The target is a bacterial Cupin 2 conserved barrel domain-containing protein.

Target sequence: MREQKENMPVAMEQPGFKLLSPGAWGGMVVEYCECTERIDLGPMMEGLPDDKCPCPHWGYMLKGALHLQYADGTEEVIKDGDLYYMPEGHTGWFEPRSAMIIFSPEAEQKVVAEHIAKKMQG

Starting antibody Fv, numbered sequentially along each chain: VH: EVQLVESGGGLIQPGGSLRLSCSASEFTLSRYEITWVRQAPGKGLEWVSIIFVLGFEFYADSVKGRFSISRDDSRNTLYLQMNSLRAEDTAVYYCARGPNQKESPSGGSALLIWGQGTMVTVSS VL: QSALTQPPSASGSPGQSVTISCTGTRSNIGMKNGVSWYQQHPGKAPKLIISEVNKRPSGVPARFSGSKSGNRASLTVSGLQTEDEADYYCSSGGLWQVQYVFGTGTKVTVL

Predicted starting complex, target first:
Amino acid sequence: MREQKENMPVAMEQPGFKLLSPGAWGGMVVEYCECTERIDLGPMMEGLPDDKCPCPHWGYMLKGALHLQYADGTEEVIKDGDLYYMPEGHTGWFEPRSAMIIFSPEAEQKVVAEHIAKKMQG
Amino acid sequence: EVQLVESGGGLIQPGGSLRLSCSASEFTLSRYEITWVRQAPGKGLEWVSIIFVLGFEFYADSVKGRFSISRDDSRNTLYLQMNSLRAEDTAVYYCARGPNQKESPSGGSALLIWGQGTMVTVSS
Amino acid sequence: QSALTQPPSASGSPGQSVTISCTGTRSNIGMKNGVSWYQQHPGKAPKLIISEVNKRPSGVPARFSGSKSGNRASLTVSGLQTEDEADYYCSSGGLWQVQYVFGTGTKVTVL
């Protein structure tokens, strides 16, 4: 299976933030994330365990950077050109002009996605 | 062409059930969030429900507990099961989806592709 | 839930401009960029004509334009043509905001 970015459905869109996804492939959710502005993940994570994302992520940082803070106080920066593994228990913020490819286990990502949708539901 | 087609509407008595279908042509339906919108005769548009790609669902308060949405990927078809139907459920029912990046680089929350609608009449 | 308020009707002669308002709240219009407009001819499905307040999808004529100020969105049809006679609905929400809220609808008549 394969997909061009231009044919991906929009899974989420807000000012300065866009998430594209063809859905789950082989049990992994495939996502293309773009930020034109600084995006703080904290508000989306509120109400999850420790107010942090319980879903691990794997992927590649295409440009910009993602600044991470973990539940144990560890901090990390994922920069353009990095292959990455992002364990559960993270929050953080994107620098402006960031883009990354994200692979996430379907069951765990569904929990996070549903939480965020409920939170953004007026 | 990229298309949605609704079917399964008809006349039903109050308390009855109907199952509507929404079939997609020239795109994979399960890759999109799909929305049901209804329109009572002579009235405006009303949101009914949405199913997200990952399979979680939301419903309008007016139908919650009576309507359920499901997807059959092998048939490229979405279903709206309507139970305990009431006169106020009388409407044309549409399924709709938003764009991909090629269809519109912005406005992903808008409903770009609509079916023609199927009429549900709940009358004694 | 609550509908967005639109005037029930508007009219103009060919070549004139018609502006339709869509009034909501701070939470569903004022703070949102996801305001859309749909055109519906009798017996037909709605057609998207404006998204994101002021963006035209491919194939929508340039005479359709949108704007927003405060809790009020507006659709303007300039250079009105006979085929513009239809019902028009605004909307807010969808995707991560989940629920779509539609306007009460405006019937545009071309005189």

All structures here are computed rather than measured, so every effect on binding is a prediction.

The first trial combines heavy-chain p.Ser106Arg + light-chain p.Leu95Ser. Ser106, in CDR-H3, grazes target Glu13 and Lys18, while Leu95, in CDR-L3, brushes target Val10, Ala11 and Glu13. The modelled interface improves, and both replacements enter the parent sequence. Arg106 remains peripheral, but Ser95 hydrogen-bonds to the backbone of target Ala11. A small polar residue may suit this exposed backbone, though neither replacement can be credited alone.

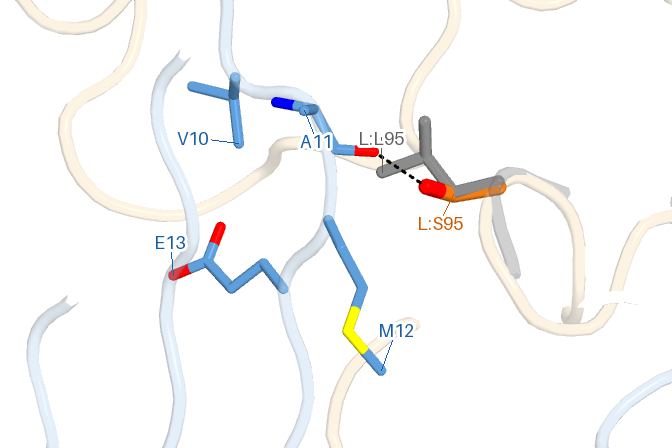
Light-chain p.Leu95Ser beside target Val10, Ala11, Met12 and Glu13, with the old side chain gray, the new one orange and target residues blue. The close-ups each come from a single predicted structure, whose polar contacts are dashed; the discussion ignores those that don't recur across predictions.

Next comes heavy-chain p.Leu54Ile + p.Ser104Asp. Leu54, in CDR-H2, rests against target Val29, Gln109 and Lys110, and Ser104, in CDR-H3, just reaches target Val10. The pair is predicted to bind far more weakly and is dropped. No reliable bound arrangement emerges. Isoleucine's branch near the backbone might fit poorly, or the aspartate might bring unwelcome charge to an acidic stretch of the target.

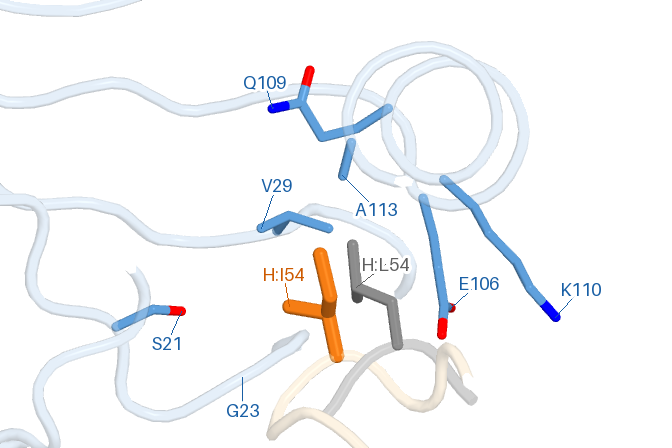
Heavy-chain p.Leu54Ile near target residues including Val29, Gln109, Lys110 and Ala113.

Heavy-chain p.Gly108Pro alters a CDR-H3 residue whose backbone hydrogen-bonds to target Glu13. The modelled interface deteriorates sharply, so glycine stays. The variant cannot be placed on the target with confidence. Proline lacks a backbone NH and restricts the shape of a loop, and either property could upset this contact.

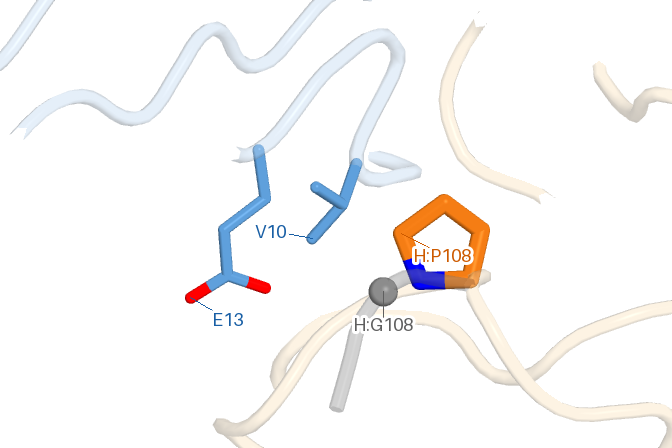
Heavy-chain p.Gly108Pro with target Val10 and Glu13.

One position back, heavy-chain p.Gly107Leu replaces another glycine that makes a backbone hydrogen bond to target Glu13. This is expected to hurt binding badly and is not kept. The model gives no dependable complex. Leucine retains the NH, so the likelier problem is its bulk, or the loss of backbone angles that glycine adopts easily.

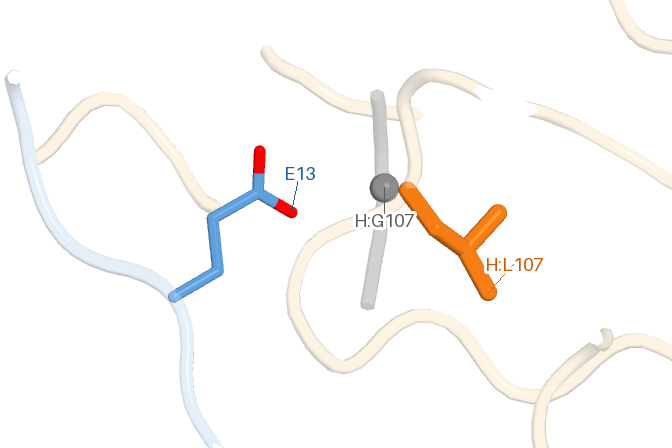
Heavy-chain p.Gly107Leu next to target Glu13.

The fifth trial, heavy-chain p.Phe56His, changes a CDR-H2 ring lying against Ala113 and Glu114 on a target helix. Binding is predicted to weaken greatly, and the parent sequence stands. With no trustworthy placement, there are no new contacts to inspect. Histidine is smaller and more polar, and may cover the helix surface less well than phenylalanine.

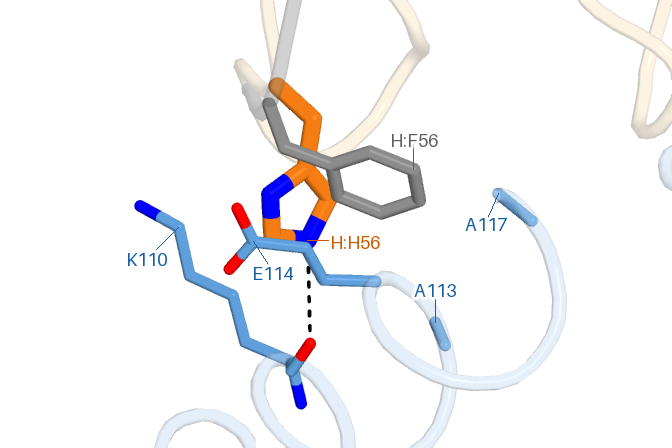
Heavy-chain p.Phe56His alongside target Lys110, Ala113, Glu114 and Ala117.

In light-chain p.Asn33Val + p.Gln97Thr, the original CDR-L1 asparagine sits against target Pro15, and the CDR-L3 glutamine skims target Met120, Gln121 and Gly122. This variant is predicted to bind worse and is set aside. Val33 still meets the proline, but Thr97 finds no lasting partner. Heavy-chain Phe52 gains contact with target Ala117, and light-chain Ser95 bonds to the backbone of target Val10, while heavy-chain Phe58 loses target Ala117 and Gln121. That looser hold by Phe58 may be the cost, though it cannot be traced to either replacement.

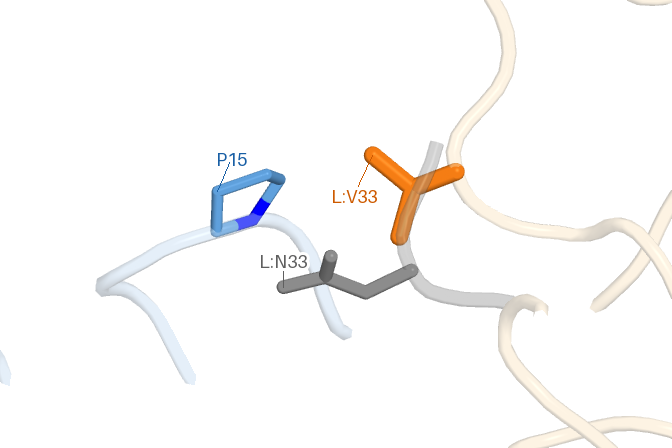
Light-chain p.Asn33Val beside target Pro15.

Heavy-chain p.Glu33Ile + p.Phe56Ile pairs a CDR-H1 position in faint contact with target Ala11 and the ring that covers target Ala113 and Glu114. The result is a large predicted loss of binding, and neither replacement is retained. Ile33 settles against Ala11, and Ile56 keeps both helix contacts. On the light chain, however, Asn33 leaves target Pro15, Ser95 loses its bond to target Ala11, and Glu52 moves away from the like-charged target Glu13. The binder may have shifted, but the local contacts do not explain so large a loss.

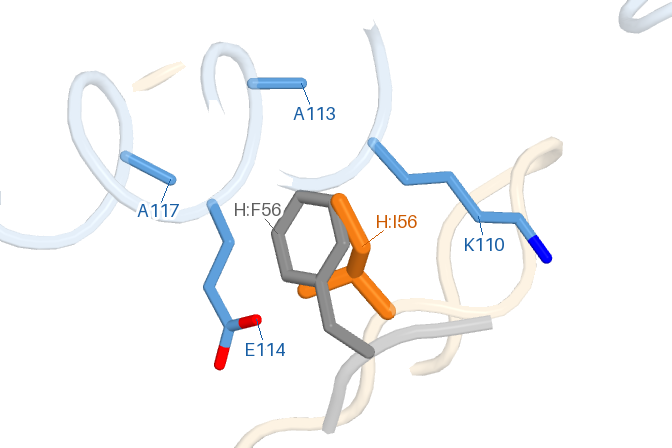
Heavy-chain p.Phe56Ile with target Lys110, Ala113, Glu114 and Ala117.

Trial eight is heavy-chain p.Leu54Tyr, at the leucine that touches target Val29, Gln109 and Lys110. It is predicted to strengthen binding and joins the parent sequence. Tyr54 keeps Val29 and Gln109, gives up Lys110, and reaches target Ala113 and Glu31, forming a hydrogen bond with the glutamate. The ring probably fills the space between strand and helix while its hydroxyl finds a polar partner.

Nearby, heavy-chain Val53 now meets target Gly23. The gain comes despite lost contacts between heavy-chain Arg31 and target Pro9 and between light-chain Asn33 and target Pro15. The bond from light-chain Ser95 to target Ala11 also disappears, so it seems dispensable.

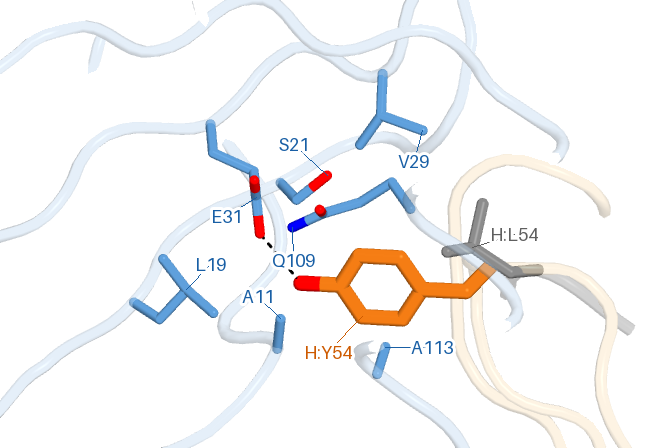
Heavy-chain p.Leu54Tyr among target residues including Val29, Glu31, Gln109 and Ala113.

The next trial joins heavy-chain p.Gln101Tyr + light-chain p.Gln99Asn. Gln101, in CDR-H3, lies against target Glu6 and Leu20, hydrogen-bonds to Lys18, and pairs its backbone with that of Met8. Gln99, in CDR-L3, only grazes target Gln121. The modelled interface deteriorates severely, and the pair is discarded. No convincing complex forms. Suspicion falls on the more deeply engaged Gln101, although this trial cannot separate the two.

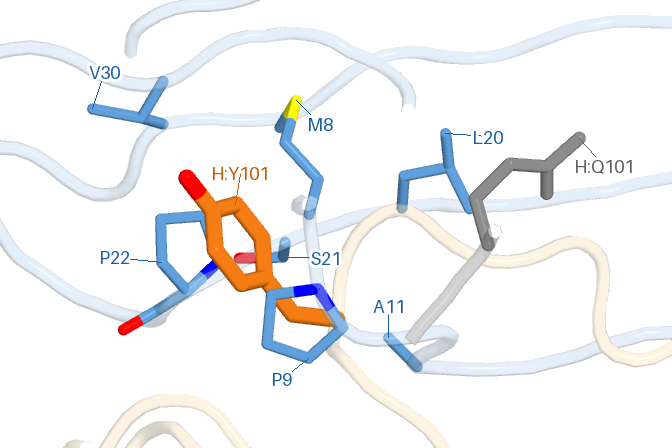
Heavy-chain p.Gln101Tyr, laid onto the earlier design's pose, near target residues including Met8, Pro9 and Leu20.

With heavy-chain p.Val53Gln + light-chain p.Ser95Pro, the residues replaced are a CDR-H2 valine against target Gly23 and a serine now only lightly touching target Ala11. Predicted binding is essentially unchanged, and the parent sequence is kept. Gln53 hydrogen-bonds to target Ser21, while Pro95 stays at the margin. Heavy-chain Arg31 regains target Pro9 and bonds to the backbone of Pro22, and light-chain Gln97 makes a backbone bond with target Gly122. These additions may merely replace bonds to water.

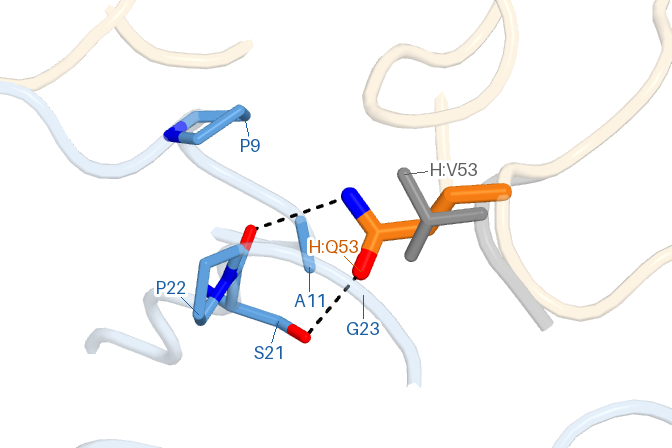
Heavy-chain p.Val53Gln with target Pro9, Ala11, Ser21, Pro22 and Gly23.

Heavy-chain p.Glu33Gln removes the charge from a side chain that scarcely reaches target Ala11. The modelled interface holds about level, so the replacement is not adopted. Gln33 hydrogen-bonds to the backbone of Ala11, and light-chain Trp96 trades target Leu19 for Ala117. The charge appears unnecessary here, and the new bond brings no net advantage.

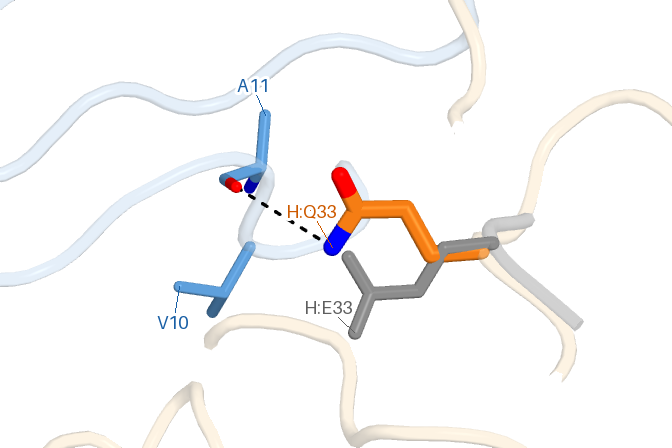
Heavy-chain p.Glu33Gln beside target Val10 and Ala11.

In CDR-H3, heavy-chain p.Asn100Thr changes a residue resting on target Asn7. It is expected neither to help nor to hurt, and asparagine remains. Thr100 keeps that contact and adds target Met8, which suggests that either small polar side chain serves.

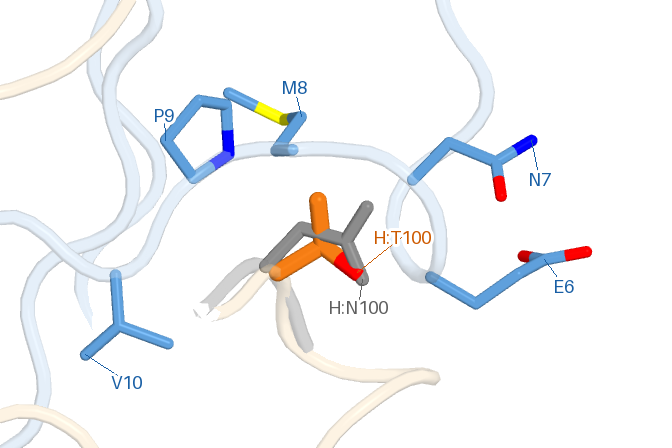
Heavy-chain p.Asn100Thr along target Glu6, Asn7, Met8, Pro9 and Val10.

Trial thirteen takes heavy-chain p.Gln101Tyr alone, replacing the glutamine that engages target Glu6, Met8, Lys18 and Leu20. The variant is predicted to bind much worse and is rejected. Its position on the target is unresolved, showing that this replacement is damaging without the light-chain change. A rigid ring probably cannot fit where the slender glutamine does, or reproduce its bond to Lys18.

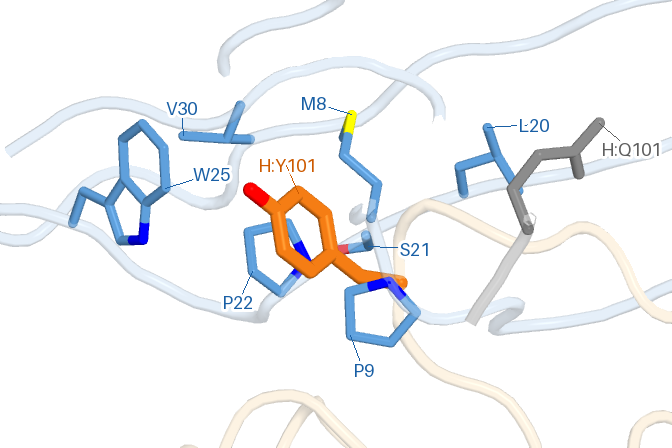
Heavy-chain p.Gln101Tyr, laid onto the earlier design's pose, near target residues including Met8, Leu20, Pro22 and Trp25.

Heavy-chain p.Phe56His is now tried with Tyr54 present, where Phe56 spans target Lys110, Ala113, Glu114 and Ala117. Predicted binding falls steeply, and phenylalanine stays. Once more the model finds no credible placement. Together with the isoleucine variant, which carried a second replacement, this suggests the helix prefers a side chain that is both broad and nonpolar.

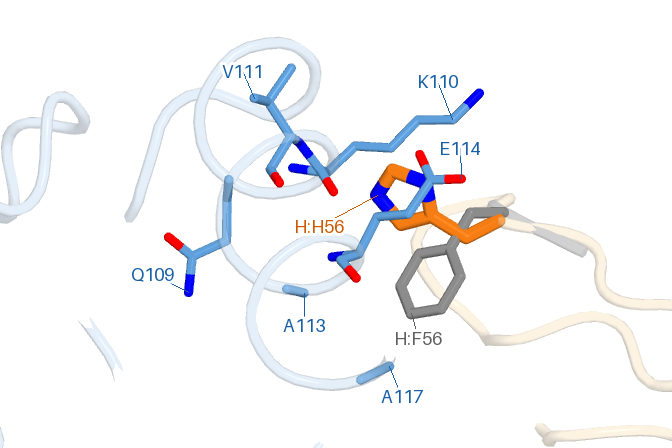
Heavy-chain p.Phe56His, laid onto the earlier design's pose, by target residues including Lys110, Ala113, Glu114 and Ala117.

Heavy-chain p.Pro99Ala concerns a CDR-H3 residue that forms a backbone-to-backbone hydrogen bond with target Val10. The modelled interface is about as good as before, and the parent sequence carries on. Ala99 preserves the bond, which apparently does not depend on the proline ring.

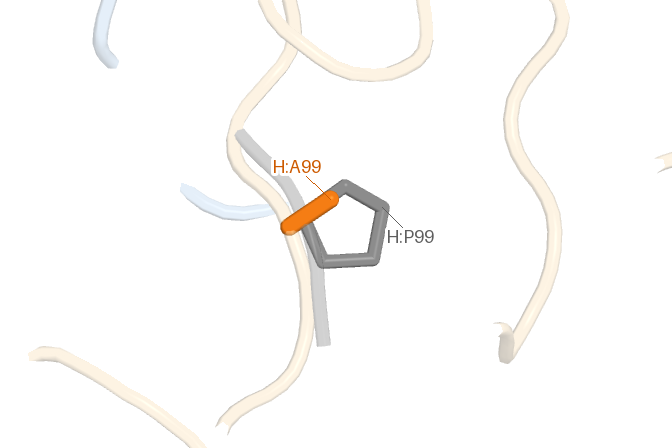
Heavy-chain p.Pro99Ala, with no target residue close enough to be drawn.

In CDR-H1, heavy-chain p.Tyr32His replaces a ring lying against target Pro9. The variant is predicted to bind more weakly and is not carried forward. His32 still touches Pro9, but heavy-chain Pro99 and Gly108 lose their backbone bonds to target Val10 and Glu13. CDR-H2 gains contacts, with Val53 reaching target Pro22, Tyr54 reaching Ala11 and Gly55 bonding to Lys110. The smaller ring may let the binder shift at the expense of CDR-H3.

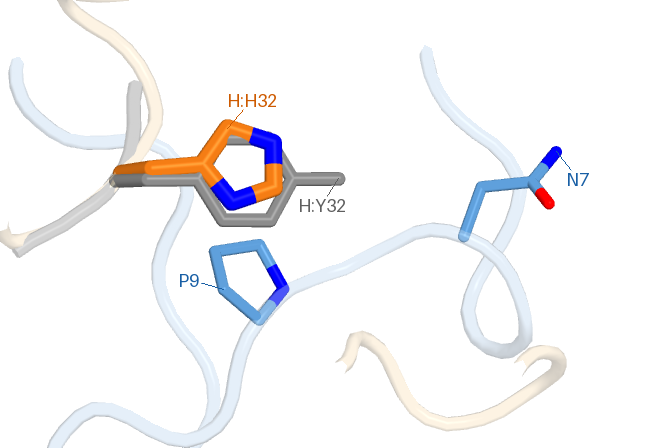
Heavy-chain p.Tyr32His with target Asn7 and Pro9.

The best design overall comes from trial eight and carries heavy-chain p.Leu54Tyr + p.Ser106Arg + light-chain p.Leu95Ser. Its interface is modelled with confidence, and it is predicted to bind far more tightly than the starting antibody.

Final sequence: VH: EVQLVESGGGLIQPGGSLRLSCSASEFTLSRYEITWVRQAPGKGLEWVSIIFVYGFEFYADSVKGRFSISRDDSRNTLYLQMNSLRAEDTAVYYCARGPNQKESPRGGSALLIWGQGTMVTVSS VL: QSALTQPPSASGSPGQSVTISCTGTRSNIGMKNGVSWYQQHPGKAPKLIISEVNKRPSGVPARFSGSKSGNRASLTVSGLQTEDEADYYCSSGGSWQVQYVFGTGTKVTVL

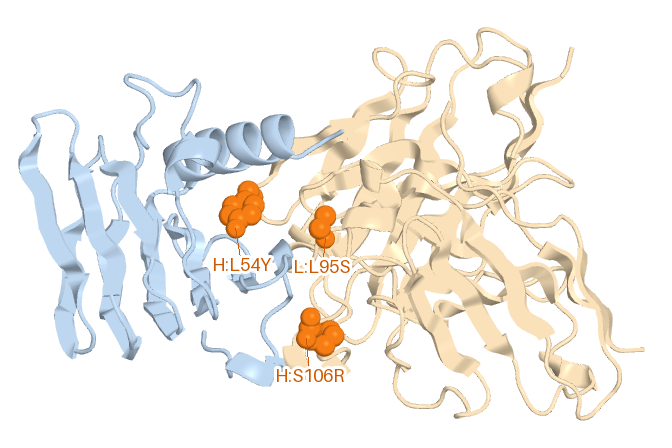
The whole final complex, with the target pale blue, the binder pale orange and side chains that differ from the start as orange spheres.

On and beside the target helix that runs from Gln109 to Met120, the predictions favor large aromatic side chains. Heavy-chain Tyr54 combines packing with a hydrogen bond to target Glu31, and is the only replacement that improves the modelled interface by itself. Heavy-chain Phe56 should stay broad and nonpolar. Heavy-chain Phe58 and light-chain Trp96 cover more of the helix, though neither is tested directly.

Along the target's N-terminal stretch, the predictions favor preserving the backbone hydrogen bonds of CDR-H3, with a slender polar Gln101 and glycines at 107 and 108. Tyrosine is preferred to histidine at heavy-chain 32, against target Pro9. Salt bridges from heavy-chain Arg31 to target Glu3 and from heavy-chain Lys102 to target Glu6 also feature, but go untested. Heavy-chain positions 33, 53, 99 and 100 and light-chain 95 accept some variation without gain.

The changes to avoid, by these predictions, are histidine in place of heavy-chain Tyr32 or Phe56, a bulky ring at heavy-chain 101, and bulk or rigidity at the two CDR-H3 glycines. An extra hydrogen bond alone is no assurance of better predicted binding.